The binder covers one face and an exposed edge of a beta sheet in archaeal Cas2, a CRISPR-associated endoribonuclease, along with part of a neighboring helix and nearby loops. It is an 89-residue minibinder that lays its first helix across the largely hydrophobic face and pairs its first strand with the edge.

Target: MFTLVIYDISDDRIRKRISDICKRFGLNRIQKSAFLGNITSSRRKELVRKLKRNLRGEGNIQVFVICKPGFSMREIIGEVEVFEDEDTIVI

Starting binder: GISEEALEEFEEALELFLDELIEEFAEEIEEGDDEEDNYYVIEYQIFSSKGGVSTVTGKEVEFNVKDDESVRRAAAEAMRSIREALRSQ

Co-folded model of the target and the binder:
């Protein structure tokens, strides 16, 4: 599956950490803040989890995937992990 | 809150992604003749963190790999949705 990761991260240390994660998962840099590669679904899920865990401070990461209908990031999208209020337990 | 430089990098990266997509599926067309195997999905997630608040937004857009216009339309819709999400930050 083709996976594209694009990010906009202000902190140099966090930005380097994100780029290093992308490289370690076998993606190739195609732009200053963009990585592209063909990786398995299980590696992609682990990649997304690591990126999410390591995005601290201000920034965003976009992950694009090409797949068959019904094979999706549903496990990630369908989770109740809403980080609008990181410091507060959901009422 | 997104810079013009980040938007330009995003657009260039997406264009390269589309080019890889078209090349890859041209090869698959030669292998497969099953019409139902021509339908694919672009799925994307945006993870944002600002001021200690993190959000996740997800969407999917379907396309037919044998229909170049549907491929470009799906990518354009994804690009527009991402720009909207980034500008609302």
């Amino acid at each position: 599956m083709f996976t594209l990761v694009i990010y906009d991260i202000s902190d140099d240390r966090i930005r380097k950490r994100i780029s290093d994660i992308c490289k370690r998962f076998g993606l190739n840099r195609i732009q200053k803040s963009a990585f592209l590669g063909n990786i398995t679904s299980s590696r992609r899920k682990e990649l997304v989890r690591k990126l999410k865990r390591n995005l601290r401070g201000e920034g965003n990461i976009q992950v694009f995937v090409i797949c068959k209908p019904g094979f999706s990031m549903r496990e990630i999208i369908g989770e109740v992990e809403v980080f609008e209020d990181e410091d507060t337990i959901v009422i | 809150g997104i810079s013009e430089e980040a938007l330009e990098e995003f657009e260039e990266a997406l264009e390269l992604f589309l080019d890889e997509l078209i090349e890859e599926f041209a090869e698959e067309i030669e292998e497969g003749d099953d019409e139902e195997d021509n339908y694919y999905v672009i799925e994307y997630q945006i993870f944002s963190s600002k001021g200690g608040v993190s959000t996740v937004t997800g969407k999917e857009v379907e396309f037919n790999v044998k229909d170049d216009e549907s491929v470009r339309r799906a990518a354009a819709e994804a690009m527009r949705s991402i720009r909207e999400a980034l500008r609302s930050q």

All structures here are computer models, and every effect on binding is predicted from them rather than measured. Each round makes its swaps on the incumbent, the best design so far. Residues are the binder's unless identified as the target's.

## Round 1

Q: On the first strand, Tyr44 rests on target Phe64, and Lys50 grazes target Gly57 and Glu58. Is Tyr44 to Phe with Lys50 to Tyr a downgrade?

A: Yes, a large predicted downgrade. No reliable complex emerges, so the lost hydroxyl and the replaced lysine both remain suspects.

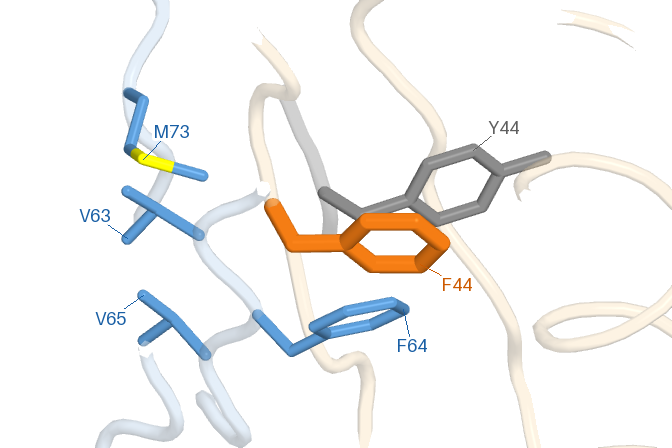
Tyr44 to Phe near target Phe64, overlaid on the incumbent's pose, with the old side chain gray, the new orange and target residues blue. Only one of the repeated predictions is pictured each time, with dashes for its possible hydrogen bonds; the text goes by what most predictions agree on, which may be fewer bonds.

## Round 2

Q: Gln45 pairs its backbone with target Val63, while Ser54, on the second strand, has no steady contact. Are Gln45 to Glu and Ser54 to Glu worth keeping?

A: Not especially; predicted binding barely changes. Glu45 keeps the pairing, which uses only main-chain atoms. Glu54 reaches target Lys52, and Phe47 adds target Leu51 and Lys52, without evident benefit.

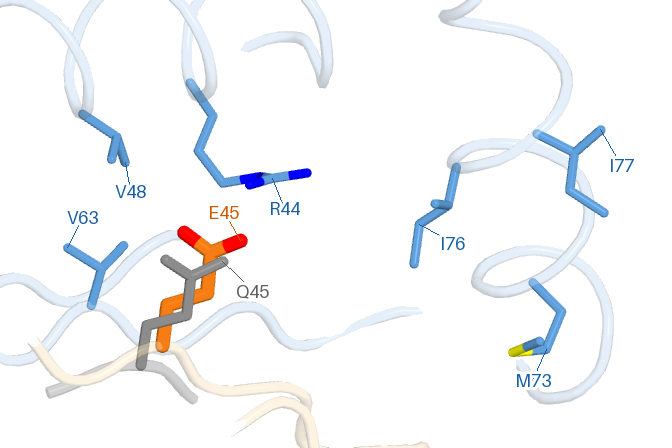
Gln45 to Glu near target Val63 and Met73.

## Round 3

Q: Helix residue Glu9 touches target Lys32 and hydrogen-bonds to the backbone of target Ser33. Val41 pairs with target Cys67 and meets target Pro69. What comes of Glu9 to Arg and Val41 to Ser?

A: A reduction in predicted binding. The binder's placement becomes uncertain. Arginine may repel the lysine, or serine may support the strand less well than valine.

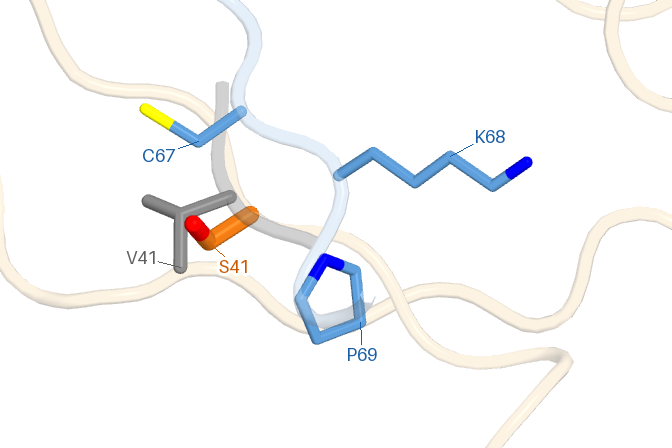
Val41 to Ser near target Cys67, Lys68 and Pro69.

## Round 4

Q: Ile2 brushes target Asp8, helix residue Leu21 sits against target Ile66, and strand residue Ser48 skims target Leu55, Gly59 and Asn60. Would binding suffer with Ile2 to Phe, Leu21 to Val and Ser48 to Asp?

A: Yes, it is predicted to suffer. There is no dependable pose to explain why, though valine's shorter reach and poorer fit in helices could contribute.

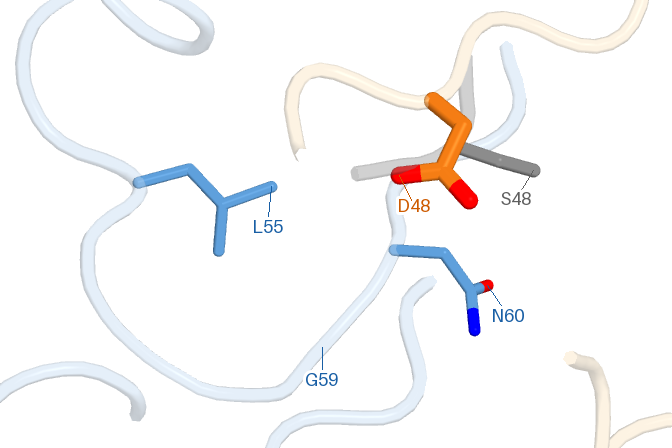
Ser48 to Asp near target Leu55, Gly59 and Asn60.

## Round 5

Q: Leu16 leans from the helix onto target Gln31, Lys50 grazes target Gly57 and Glu58, and Val53 has no steady partner. Do Leu16 to Phe, Lys50 to Arg and Val53 to Thr amount to a downgrade?

A: No, essentially a lateral move in the prediction. Phe16 shifts to target Ile30 and Leu36, while Arg50 and Thr53 stay peripheral. Asp37 loses its salt bridge to target Lys68, perhaps offsetting the new packing.

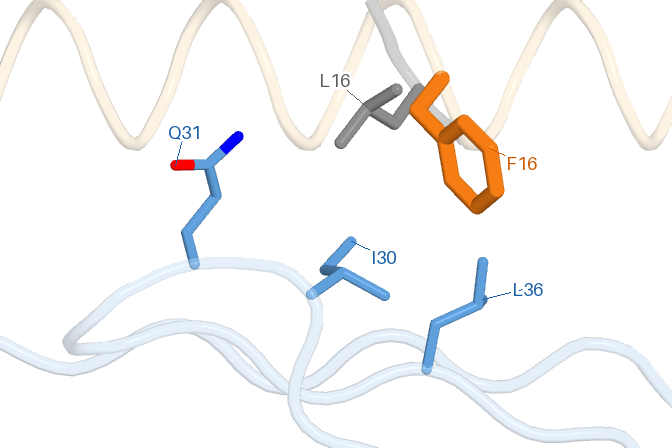
Leu16 to Phe near target Ile30, Gln31 and Leu36.

## Round 6

Q: Ser49 nestles against target Leu55 and hydrogen-bonds to the backbones of target Gly57 and Gly59. Thr55 makes no lasting contact. Are Ser49 to Leu and Thr55 to Ile worth adopting?

A: No, predicted binding declines sharply. The binder finds no convincing position. Leucine lacks serine's hydroxyl and may crowd this end of the paired strand.

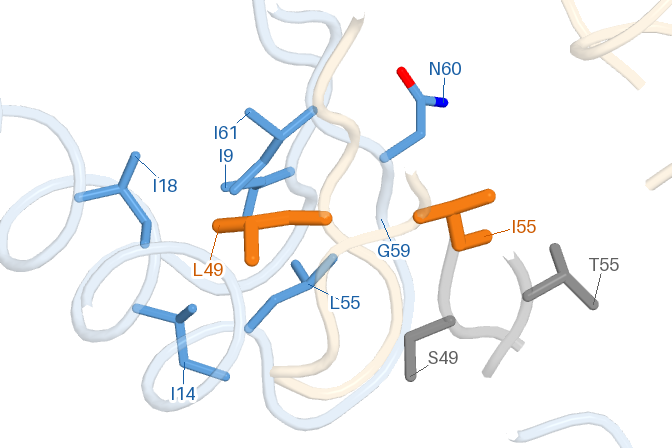
Ser49 to Leu and Thr55 to Ile, overlaid on the incumbent's pose, with target Leu55, Gly59 and Ile61.

## Round 7

Q: Loop residue Asp37 forms a salt bridge with target Lys68, while Val41 and Glu43 pair with target Cys67 and Val65. What follows from Asp37 to Glu, Val41 to Pro and Glu43 to Leu?

A: A large predicted reduction, with no trustworthy pose. Proline lacks the backbone hydrogen used in strand pairing, making it a plausible cause, though it is not tested alone.

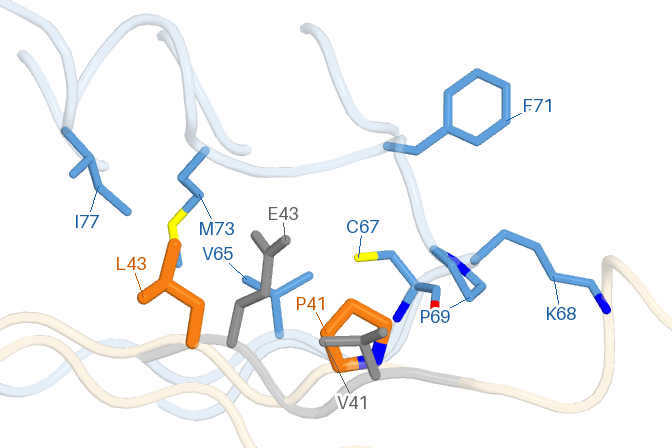
Glu43 to Leu and Val41 to Pro, overlaid on the incumbent's pose, near target Val65, Cys67 and Pro69.

## Round 8

Q: Ala6 touches target Asp8, Tyr39 brushes target Lys68 and Pro69, and Glu43 lies against target Ser72. Would Ala6 to Thr, Tyr39 to Asp and Glu43 to Ile hurt binding?

A: Yes, predicted binding suffers badly. The complex is again uncertain. Both variants with a hydrophobic residue at 43 fare poorly, hinting at a polar preference, but each carries other swaps.

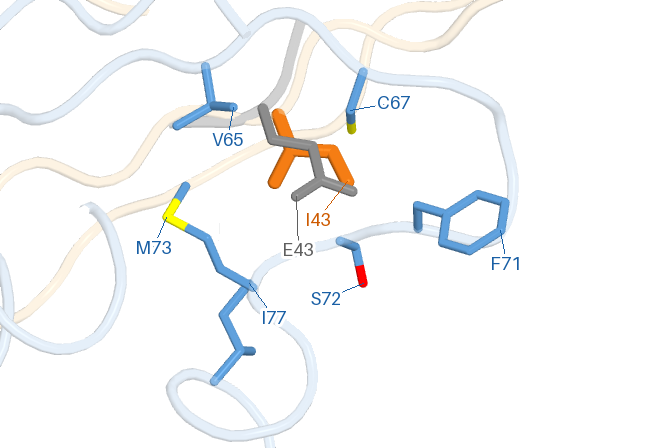
Glu43 to Ile, overlaid on the incumbent's pose, near target Val65, Ser72 and Met73.

## Round 9

Q: Glu9 meets target Lys32 and Ser33. Along the strand, Tyr40 covers target Ile66 and Lys68, and Phe47 sits among target Val48, Ile61 and Val63. Is combining Glu9 to Phe, Tyr40 to Ile and Phe47 to Leu a step down?

A: Yes, a predicted downgrade. Losing the strand's aromatic rings may loosen packing, but without a credible pose the cause stays open.

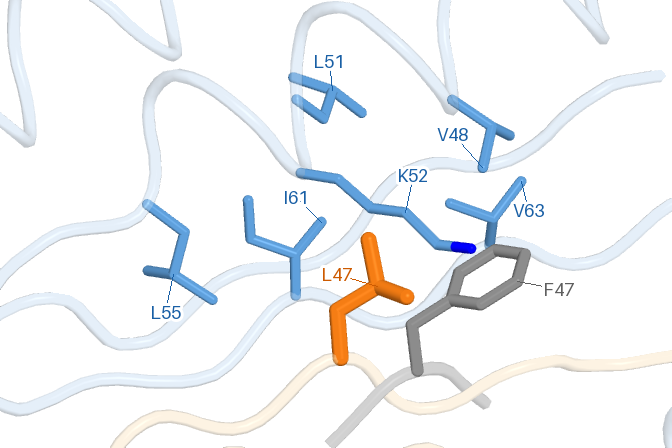
Phe47 to Leu near target Val48, Ile61 and Val63.

## Round 10

Q: From the helix, Phe10 presses on target Ile6 and Phe64, and Phe17 on target Leu4, Leu36, Phe64 and Ile66. Gln45 pairs with target Val63. Are Phe10 to Leu, Phe17 to Met and Gln45 to Glu worth keeping?

A: Yes, predicted binding improves, and this variant replaces the starting design as incumbent. All three positions keep their partners and Ala13 gains target Leu4, although Phe25 leaves target Ile66 and Asp37 loses its salt bridge. Slimmer hydrophobic side chains may let the helix settle better, but the credit belongs to the set.

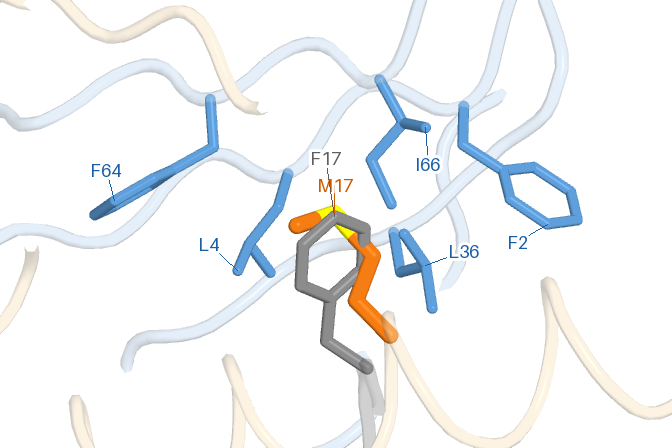
Phe17 to Met near target Leu4, Leu36, Phe64 and Ile66.

## Round 11

Q: Ala6 touches target Asp8, loop residue Glu36 grazes target Lys68, and Phe47 now contacts target Leu51, Lys52, Leu55, Ile61 and Val63. What is the outcome of Ala6 to Leu, Glu36 to Gln and Phe47 to Leu?

A: No meaningful predicted shift, so the incumbent stays. Leu6 and Gln36 keep the old contacts, and Leu47 occupies much the same pocket. Leucine seems tolerable here, which points toward the other swaps in round 9.

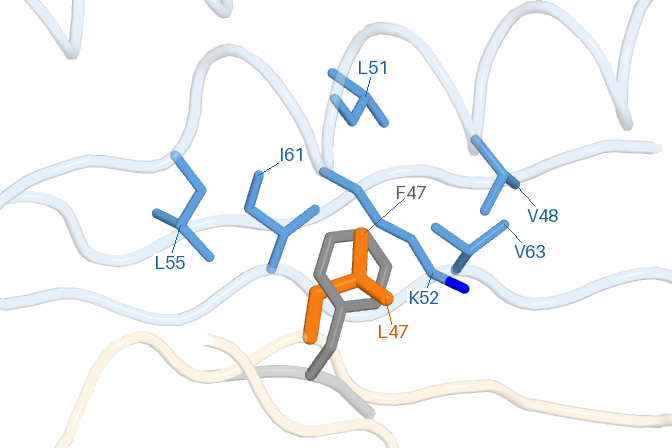
Phe47 to Leu near target Val48, Leu51, Lys52 and Ile61.

## Round 12

Q: Helix residue Phe25 now lacks a steady contact, while Phe47 fills the pocket between the target's helix and edge strand. Is Phe25 to Tyr with Phe47 to Met a downgrade?

A: No, a predicted upgrade, and both carry forward. Met47 touches target Lys52, Ile61 and Val63, and Val56 gains target Lys52. Tyr25 still has no steady partner. Flexible methionine may suit the pocket, or tyrosine may better tolerate solvent.

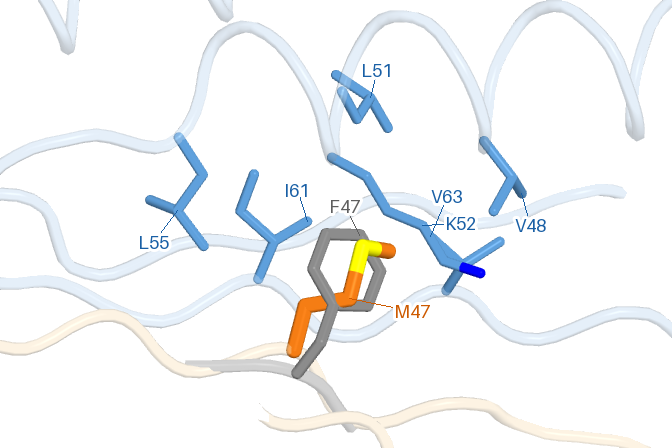
Phe47 to Met near target Lys52, Ile61 and Val63.

## Round 13

Q: Along the helix, Glu12 skims target Gln31, Leu14 meets target Phe64, and Glu20 rests on target Phe2. Do Glu12 to Asp, Leu14 to Ile and Glu20 to Ile earn a place?

A: No, predicted binding declines. Their partners are unchanged, but Met47, Val56 and Ile82 lose target Val63, Lys52 and Gln62, respectively. Each replacement favors helices less, which might disturb the binder's seating.

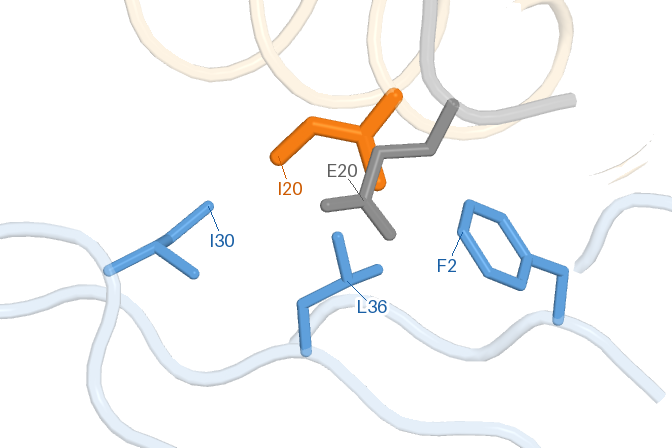
Glu20 to Ile near target Phe2, Ile30 and Leu36.

## Round 14

Q: On the same helix, Ala13 touches target Leu4, Leu18 brushes target Ile66, and Leu21 covers target Phe2 and Ile66. What results from Ala13 to Arg, Leu18 to Ala and Leu21 to Lys?

A: A steep reduction in predicted binding, with no well-defined complex. Long, charged side chains are probably costly to bury against this hydrophobic face, especially in an alanine's space.

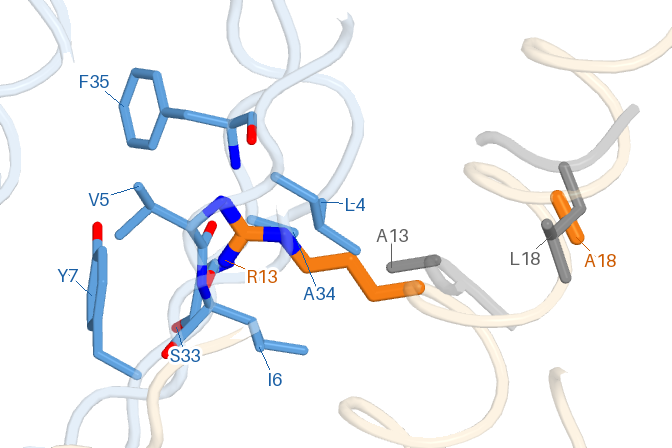
Ala13 to Arg and Leu18 to Ala, overlaid on the incumbent's pose, with target Leu4, Ile6 and Ala34.

## Round 15

Q: Leu21 covers target Phe2 and Ile66, Asp37 makes a backbone hydrogen bond to target Lys68, and loop residue Gly51 has no steady contact. Would binding suffer with Leu21 to Phe, Asp37 to Glu and Gly51 to Asn?

A: No, it is predicted to improve, and all three join the incumbent. Phe21 keeps both partners, Glu37 restores the salt bridge to target Lys68, and Asn51 grazes target Glu58. The broader ring and longer acid may both help, even as Glu9 lets go of target Gln31, Lys32 and Ser33.

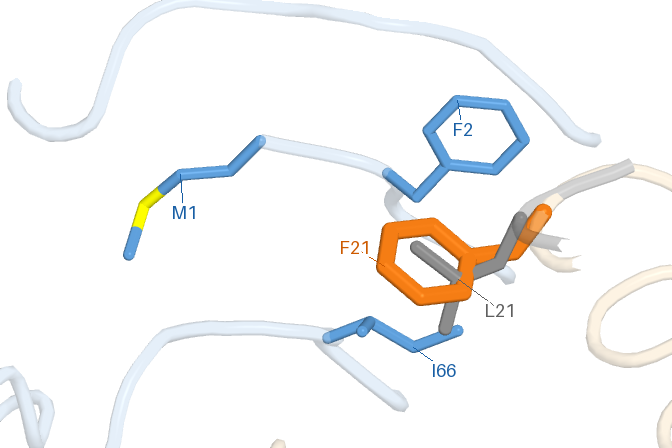
Leu21 to Phe near target Met1, Phe2 and Ile66.

## Round 16

Q: Leu14 on the helix and Tyr44 on the strand both touch target Phe64. Does Leu14 to Val with Tyr44 to Phe count as a downgrade?

A: Yes, a predicted downgrade. Both still reach that ring, but Ile42 loses it, and Ile46 replaces Ile82 against target Gln62. Trimming these side chains may loosen the cluster.

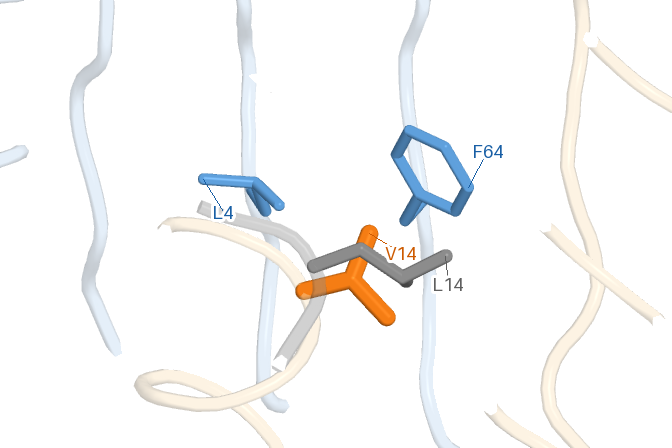
Leu14 to Val near target Leu4 and Phe64.

## What the predictions favor

The best design comes from round 15 and is predicted to bind far better than the start. It carries Leu10, Met17, Phe21, Tyr25, Glu37, Glu45, Met47 and Asn51.

Final binder: GISEEALEELEEALELMLDEFIEEYAEEIEEGDDEEENYYVIEYEIMSSKNGVSTVTGKEVEFNVKDDESVRRAAAEAMRSIREALRSQ

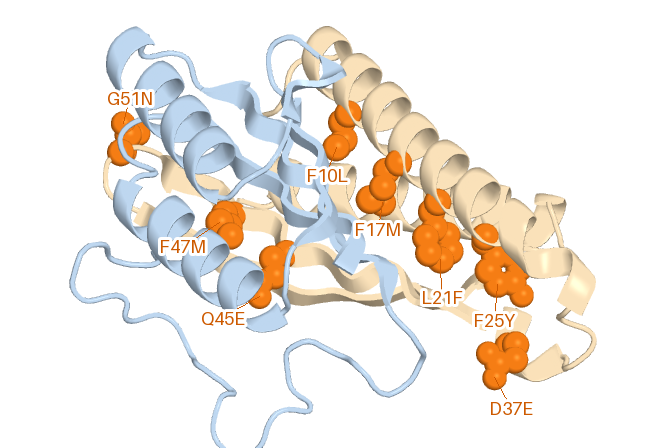
The final complex, with the target pale blue, the binder pale orange and side chains changed from the start as orange spheres.

On the sheet's face, the predictions favor hydrophobic cover for target Phe2, Leu4, Ile6, Phe64 and Ile66. The helix supplies leucines at 10 and 14, a small Ala13, a flexible Met17 and an aromatic Phe21, supported by Tyr40, Ile42 and Tyr44 on the strand.

Along the edge, they favor unbroken backbone pairing through positions 41, 43, 45, 47 and 49, with valine at 41, a polar Glu43 hydrogen-bonding to target Ser72, a hydrophobic residue such as methionine at 47 and a small serine at 49. An acid at 37 complements target Lys68.

Because the swaps come in groups, the warnings are inferences: avoid proline in the paired strand, hydrophobic replacements at 43 or 49, positive charges at 13 or 21, and beta-branched residues at 14, and keep the hydroxyl of Tyr44.